# Pairing a minibinder with the strands of a YceI-like protein

An exposed β-strand offers a row of backbone hydrogen bonds, but one stretch of backbone looks much like another. A binder must satisfy those bonds while fitting its side chains among oily, aromatic and charged neighbors. That is the problem posed by this lipid/polyisoprenoid-binding YceI-like domain-containing protein from Shewanella.

Nothing here has been assayed: all structures and binding effects are model predictions.

Target sequence: MTHSNVIFIASLLFAANDASALDISSSNKQQEFNVDTKIELDKFYDREIIKFEFVKKNWLLDFDANNYKFNDISDVLLLGTSIAKSDPLNSYSLNLIENESACYDVKGAATETQDLVTVIVDGEEIKVGEGLSELGFDGVGRVGKYSKFDVDLKFEAVTFKDDYCKGIIKMSIALDI

Starting binder sequence: SRILELELNFNPLEDDNRLLVTSFELDPDEELTEEEIERRALEAARRLAEEDGDELLKEEAEKMERYLRRR

A model of the two together, with the target as the first chain:
Amino acid sequence: MTHSNVIFIASLLFAANDASALDISSSNKQQEFNVDTKIELDKFYDREIIKFEFVKKNWLLDFDANNYKFNDISDVLLLGTSIAKSDPLNSYSLNLIENESACYDVKGAATETQDLVTVIVDGEEIKVGEGLSELGFDGVGRVGKYSKFDVDLKFEAVTFKDDYCKGIIKMSIALDI
Amino acid sequence: SRILELELNFNPLEDDNRLLVTSFELDPDEELTEEEIERRALEAARRLAEEDGDELLKEEAEKMERYLRRR
């Protein structure tokens, strides 16, 4: 959505309408258009999400035979942007859009084992269709505003009928423009 | 917006009973089937394992690819 938020170009299109009025300009009208142009340029901020990734990209989790489950994941999720310190954009949301998992027996039939993963962000459990809203950034780096999240993925137990399992977890960042 | 996907794959038929989890970015404008997403996740994991020289991760990704193709 940072790339969609460059559709802040709608402000540019509005200013382009003001620019068409420049054809009949006088010194007073040029002053107004200069202000509009300045506002248009100032509002044309670079607002891209540059980094949205975990510190570690791959985990190979061991099985805990005593609890009949895979070990949990704990890692840091990094958000990096090109949003300058002077940019008034100070809030965003982190959403869980998909959290599905299922297990299958040796014949490929689905078992009763489903939805194995609980997603916890900064100590708060997040469910699909939910998220953290009106988040502020943790700081400003050399490239732009940034944040870090502590993410825990807690795994539920599986059963002896389960031959393999698979799943998908999708999270999104949306800037509050 | 950006979408980060985590793909969870394991094969308990193997003696080590390990879970491979791969994080990668998904194109939000592209609609992919579950199978296409799985294939991309495994390919990404294998590529990273080769770049890092992680033989264990490479082996697990290859085992899961073979397993999924037999399904």

The 71-residue minibinder lays its first strand along target residues 165 to 173 and its second along target residues 57 to 61, while two helices add side-chain contacts. Each variant is made from, and compared with, the best design so far, called the parent.

## L4K+E60A

Binder L4 rests against target F52, E53 and F54 and pairs its backbone with target M171. Binder E60, in the second helix, touches target L60. With both edits, predicted affinity increases sharply, and this variant becomes the parent.

A60 keeps the helix contact, while K4 lies against target I49 and F52 and pairs with I173: the first strand has slid by two residues. Lysine may favor this alignment, or register, because its carbon chain can pack while its charged tip stays in water. The edits are not tested separately here.

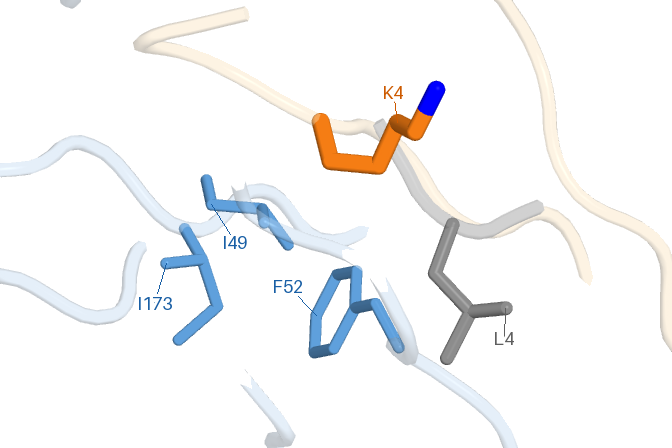
L4K near target I49, F52 and I173, with the old binder overlaid on the new pose (old side chain gray, new orange, target residues blue). Throughout, dashed lines are the polar contacts of just the one model drawn; the text follows the consensus of the predictions, so the two can differ.

## K4V

Valine replaces the binder lysine beside target I49 and F52. The calculation strongly disfavors it.

The binder adopts a different pose, with V4 touching target F52 and F54 and pairing with M171, as leucine does. A purely hydrophobic residue here seems to draw the strand toward its starting register.

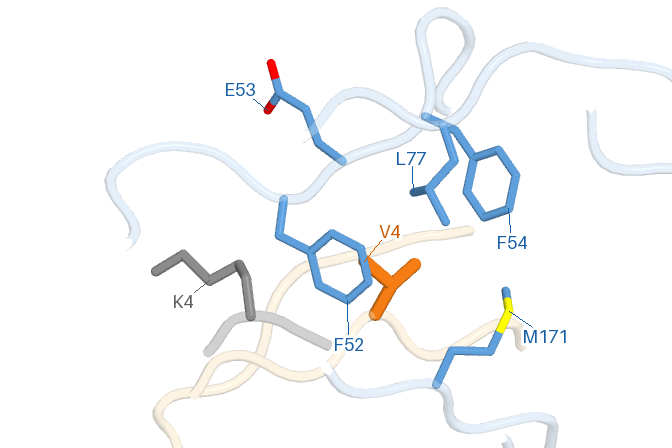
K4V near target F52, F54 and M171, with the old binder overlaid on the new pose.

## F10N

Near the end of the first strand, binder F10 contacts target S101, V117, F155, K166 and G167. Asparagine is predicted to weaken binding greatly.

No reliable pose emerges, so there are no new contacts to interpret. This parent may depend on the ring's packing, or asparagine may suit the strand poorly.

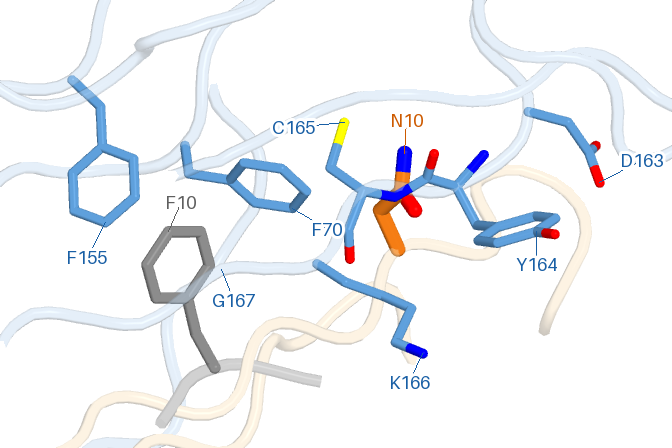
F10N overlaid on the parent's pose, near target F155, K166 and G167.

## L6A+S23E+R71E

Binder L6 touches target F52 and F54, second-strand S23 meets target K57 and W59, and the terminal R71 sits near the like charge of target K166. This variant ranks far lower.

The pose shifts. A6 still reaches both target phenylalanines, but E23 and E71 have no lasting contacts. Reduced hydrophobic bulk and the lost backbone bond to target K57 could both contribute.

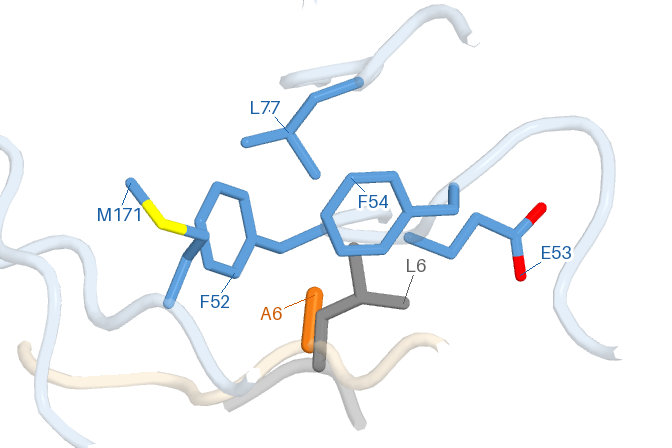
L6A among target F52, E53, F54, L77 and M171.

## F10P+N11A

Besides packing its ring, binder F10 pairs with the backbone of target G167, while its neighbor N11 only grazes target C165 and K166. The modelled interaction gets much weaker.

The binder sits differently, and neither new residue holds a contact. Proline lacks a backbone NH and may unsettle the strand's end in this parent, although N11A could share responsibility.

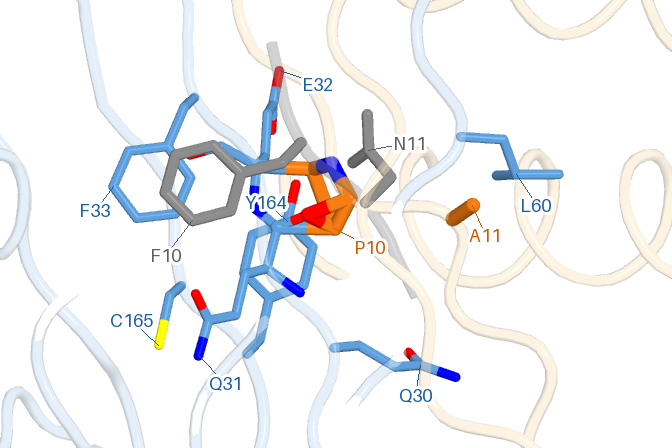
F10P+N11A, shown with target residues including F33, L60, Y164 and C165.

## E7I

Binder E7, midway along the first strand, leans on target I168. Isoleucine is predicted to strengthen binding, and the edit is carried forward.

I7 lies against target K170, which also gains a salt bridge from binder E5. Isoleucine is a good strand former, and it may help position the lysine by supporting its carbon chain.

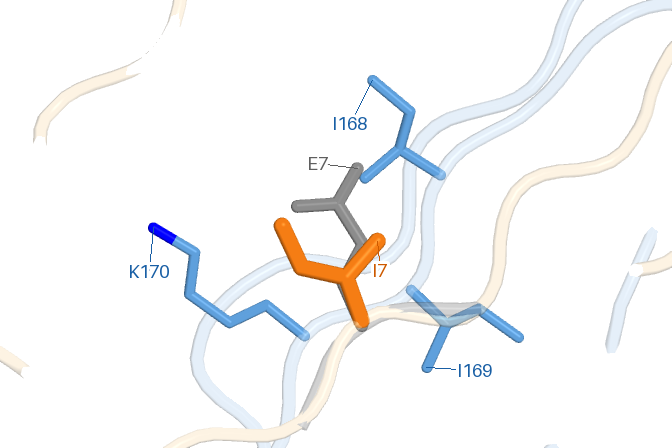
E7I beside target I168, I169 and K170.

## E5G+R18P+E38K

Binder E5 and E38 form salt bridges with target K170 and K166, respectively, and loop residue R18 lies along target L60, L61 and D62. Predicted affinity decreases steeply.

The model cannot place this binder with confidence. Each edit has a plausible cost: glycine removes a bridge and loosens the strand, proline constrains the loop, and lysine brings like charges together.

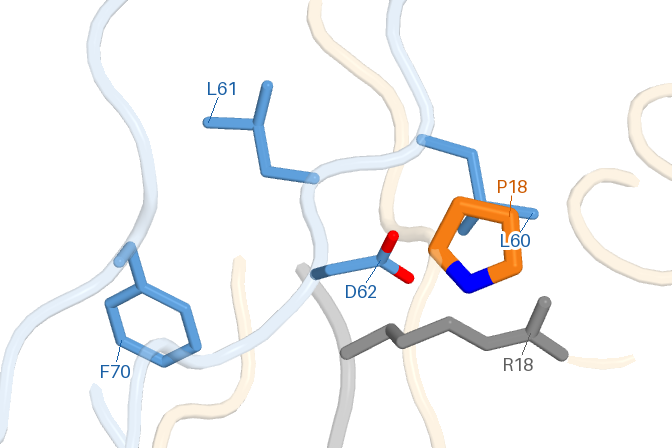
R18P overlaid on the parent's pose, near target L60, L61, D62 and F70.

## S23Y+L26V+L48N

Binder S23 pairs with target K57 and touches W59. Farther along the binder, L26 skims target K170, and first-helix L48 meets target N58. The combination ranks higher and becomes the parent.

Y23 spreads across target E53, F54, K57 and W59, hydrogen bonding to the backbones of F54 and K56. Binder V26 remains peripheral, and N48 touches target K57. The tyrosine is conspicuous, but contacts alone cannot assign it the credit.

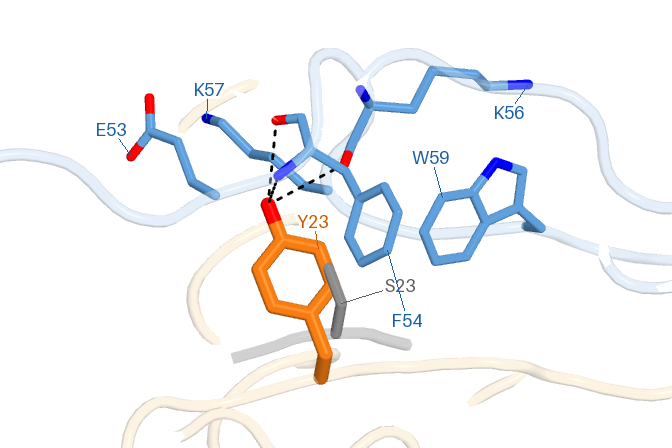
S23Y among target E53, F54, K56, K57 and W59.

## K4Q

Glutamine removes the charge of binder K4, which lies against target I49 and F52. Predicted affinity is essentially unchanged, so the parent keeps lysine.

Q4 retains both contacts and the pairing with target I173. This suggests that a flexible chain with a polar tip matters more than positive charge.

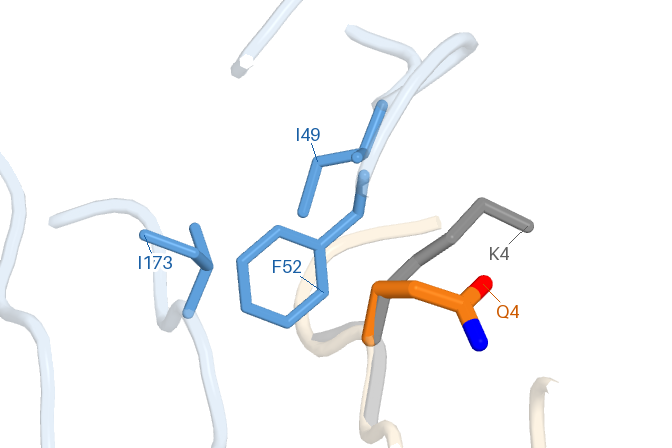
K4Q beside target I49, F52 and I173.

## F10Q

Binder F10 now contacts a broad patch that includes target L116, V117 and F155. With glutamine there, the variant ranks about level with the parent and is not adopted.

Q10 touches only target K166 and G167 but preserves the backbone bond to G167. The ring appears dispensable in this parent. Both the background and the side chain differ from F10N, so either could explain the contrast.

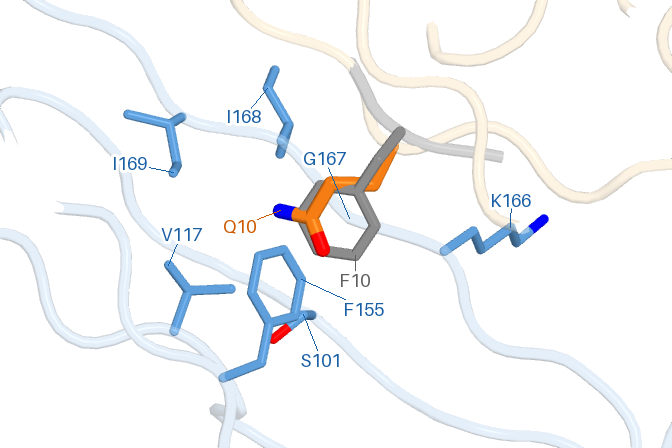
F10Q near target V117, F155, K166 and G167.

## Y23A

Alanine removes the binder ring that covers target E53, F54, K57 and W59. The modelled interaction is about as strong as before, and the parent stays.

A23 touches target W59 and pairs with the backbone of K57, much as serine does. The earlier gain may therefore owe something to L26V or L48N, or alanine may simply serve as well as tyrosine.

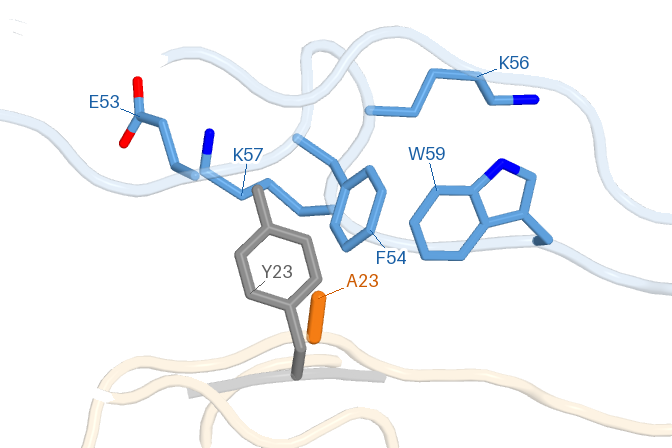
Y23A beside target E53, F54, K56, K57 and W59.

## F10P+Y23A+E30D

These edits remove the binder rings facing target F155 and W59 and shorten E30, a loop residue that brushes target K170. The calculation has no clear preference, leaving the parent in place.

P10 and A23 make backbone bonds to target G167 and K57, respectively, while D30 has no persistent partner. Proline can still accept a hydrogen bond through its carbonyl. Its tolerance here, unlike in F10P+N11A, may reflect the improved parent or the retained N11.

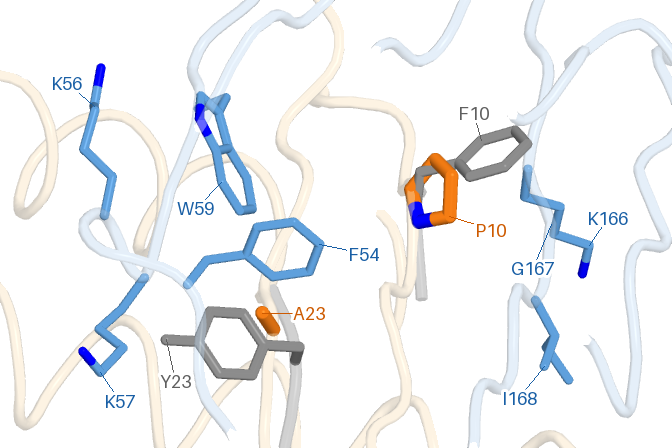
F10P+Y23A with target residues including K57, W59, K166 and G167.

## L6F

Binder L6 touches target F52 and pairs with M171. Phenylalanine leaves predicted affinity about the same and is not carried forward.

F6 keeps the pairing and packs against target F52, F54, L77 and M171. However, the salt bridge from binder E5 to target K170 disappears, perhaps offsetting the extra packing.

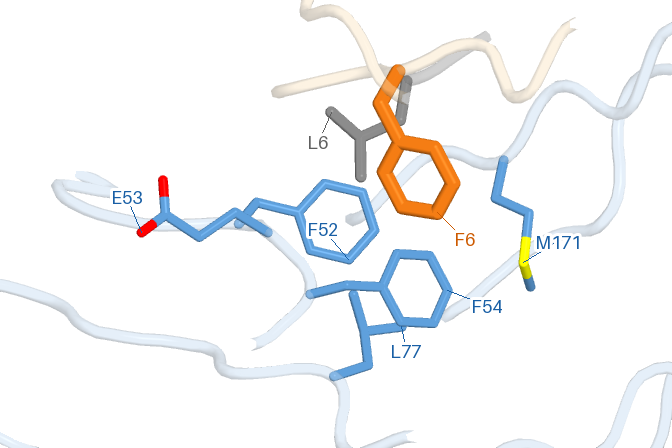
L6F among target F52, F54, L77 and M171.

## I7Y+F10Y+D52E

Binder I7 rests on target K170, F10 reaches target V117 and F155, and first-helix D52 forms a salt bridge with target K57. The ranking hardly moves, and the parent is retained.

Y7 and Y10 hydrogen bond to target E98 and S101, respectively, while E52 scarcely reaches its lysine. Gains and losses may cancel, and exposed hydrogen bonds often add little because they replace bonds to water.

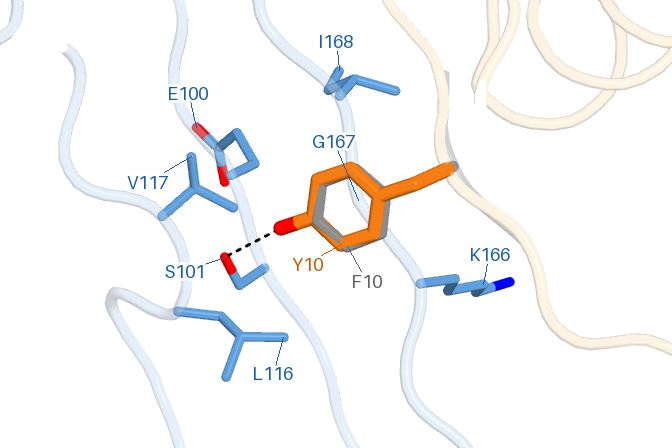
F10Y near target S101, L116, V117 and G167.

## K4I+Y23A+N48D

Binder K4 sits by target I49 and F52, while Y23 and N48 both touch target K57. Together, the edits are predicted to weaken binding substantially.

The pose shifts, with I4 pairing to target M171. A23 pairs with target K57, and D48 hydrogen bonds to target N58. Since Y23A alone is neutral and isoleucine repeats the register of leucine and valine, K4I is the likeliest cause, though N48D is not excluded.

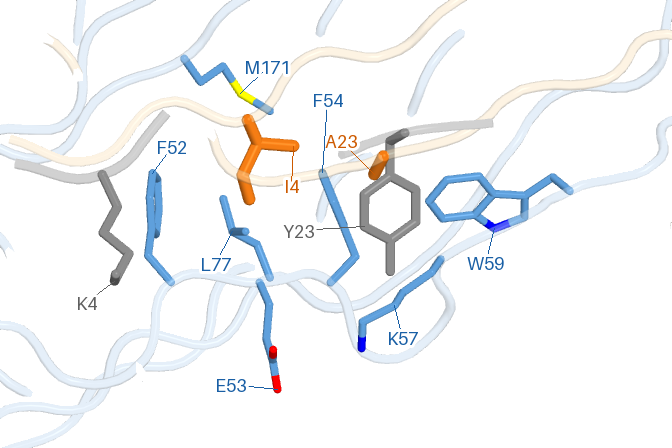
K4I+Y23A near target F52, F54, W59 and M171, with the old binder overlaid on the new pose.

## K4V+F10P

Binder K4 and F10 pair with target I173 and G167, toward opposite ends of the first strand. Replacing both is heavily disfavored by the calculation.

In the altered pose, V4 has no stable contact and P10 only brushes target D163. Valine also ranks far lower alone, so it may be enough to explain the result.

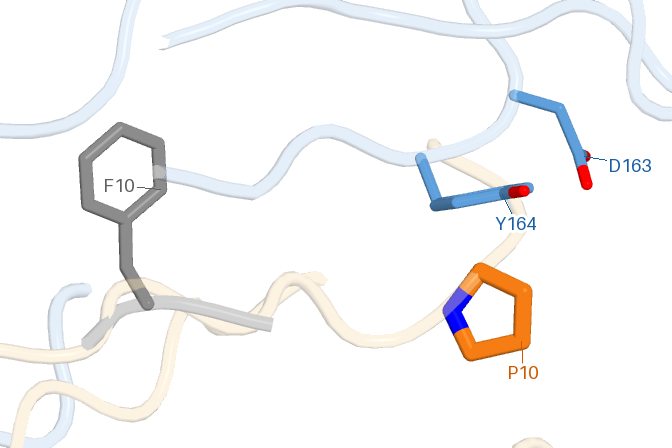
F10P near target D163 and Y164, with the old binder overlaid on the new pose.

## I3T+Y23A+N48R

Binder I3 contacts target A174, and Y23 and N48 lie against target K57. Predicted affinity holds roughly steady, so the parent is unchanged.

T3 makes only glancing contacts and A23 pairs with target K57. R48 hydrogen bonds to target N58 and the K57 backbone, but binder E51 loses its salt bridge to that lysine. These positions seem able to trade contacts at little cost.

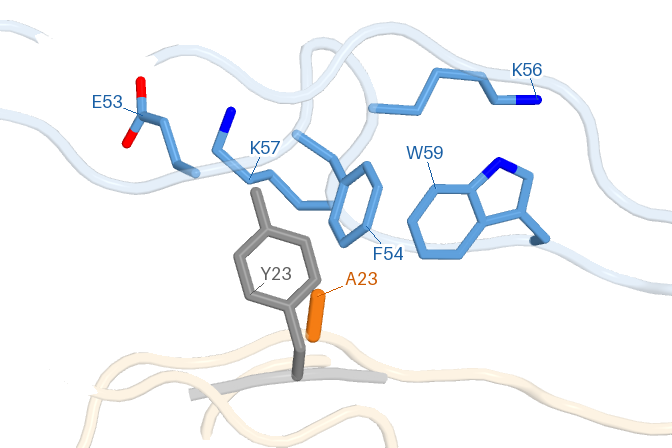
Y23A with target E53, F54, K56, K57 and W59.

## I7E+L8W+N9L

Binder I7 touches target K170, L8 nestles among target F54, W59 and I169, and N9 hydrogen bonds to the backbone of target G167. The modelled interaction becomes far weaker.

E7 sits near the like charge of target E98. W8 reaches target L153 and M171 but leaves W59, and L9 trades its hydrogen bond for contact with target I168. Reversing the favorable E7I edit probably contributes, though the other two edits may add to the loss.

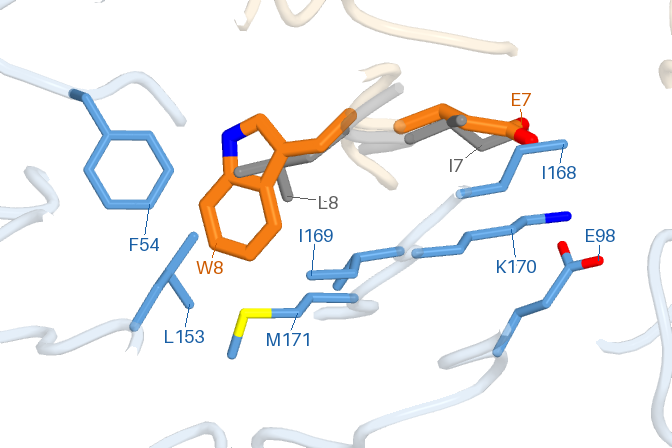
I7E+L8W near target F54, E98, L153, I169 and K170.

## The highest-ranked design

The best design overall carries L4K+E7I+S23Y+L26V+L48N+E60A. It ranks far higher than the start, and its interface is predicted with confidence.

Final sequence: SRIKELILNFNPLEDDNRLLVTYFEVDPDEELTEEEIERRALEAARRNAEEDGDELLKEAAEKMERYLRRR

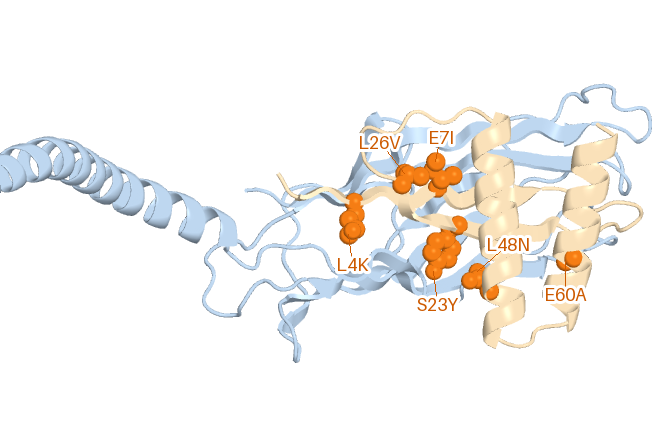
The final complex, with the target pale blue, the binder pale orange and side chains that differ from the start as orange spheres.

## What this target wants from a binder

The predictions favor two paired strands. Binder positions 2, 4, 6, 8 and 10 make backbone bonds to target L175, I173, M171, I169 and G167, while binder L19 and V21 pair with target L61 and W59. The binder's L6, L8, L19 and V21 supply hydrophobic packing, although the last two are never varied.

The clearest side-chain preferences are lysine or glutamine at binder position 4 and isoleucine over glutamate at 7. Position 6 accepts leucine or phenylalanine. The favored design also sets acidic residues against target K57, K166 and K170, though their individual worth is untested. Rings at binder positions 10 and 23 appear optional in the final background, where their replacements make backbone bonds to the target.

The calculation argues against branched hydrophobic residues at position 4, which accompany a changed register or pose, and against asparagine at 10 in the one parent tested. Combinations that shrink L6, rewrite positions 7 to 9, or remove salt bridges while introducing glycine and proline also rank far lower. Overall, the predictions favor preserving the strand register over simply adding contacts.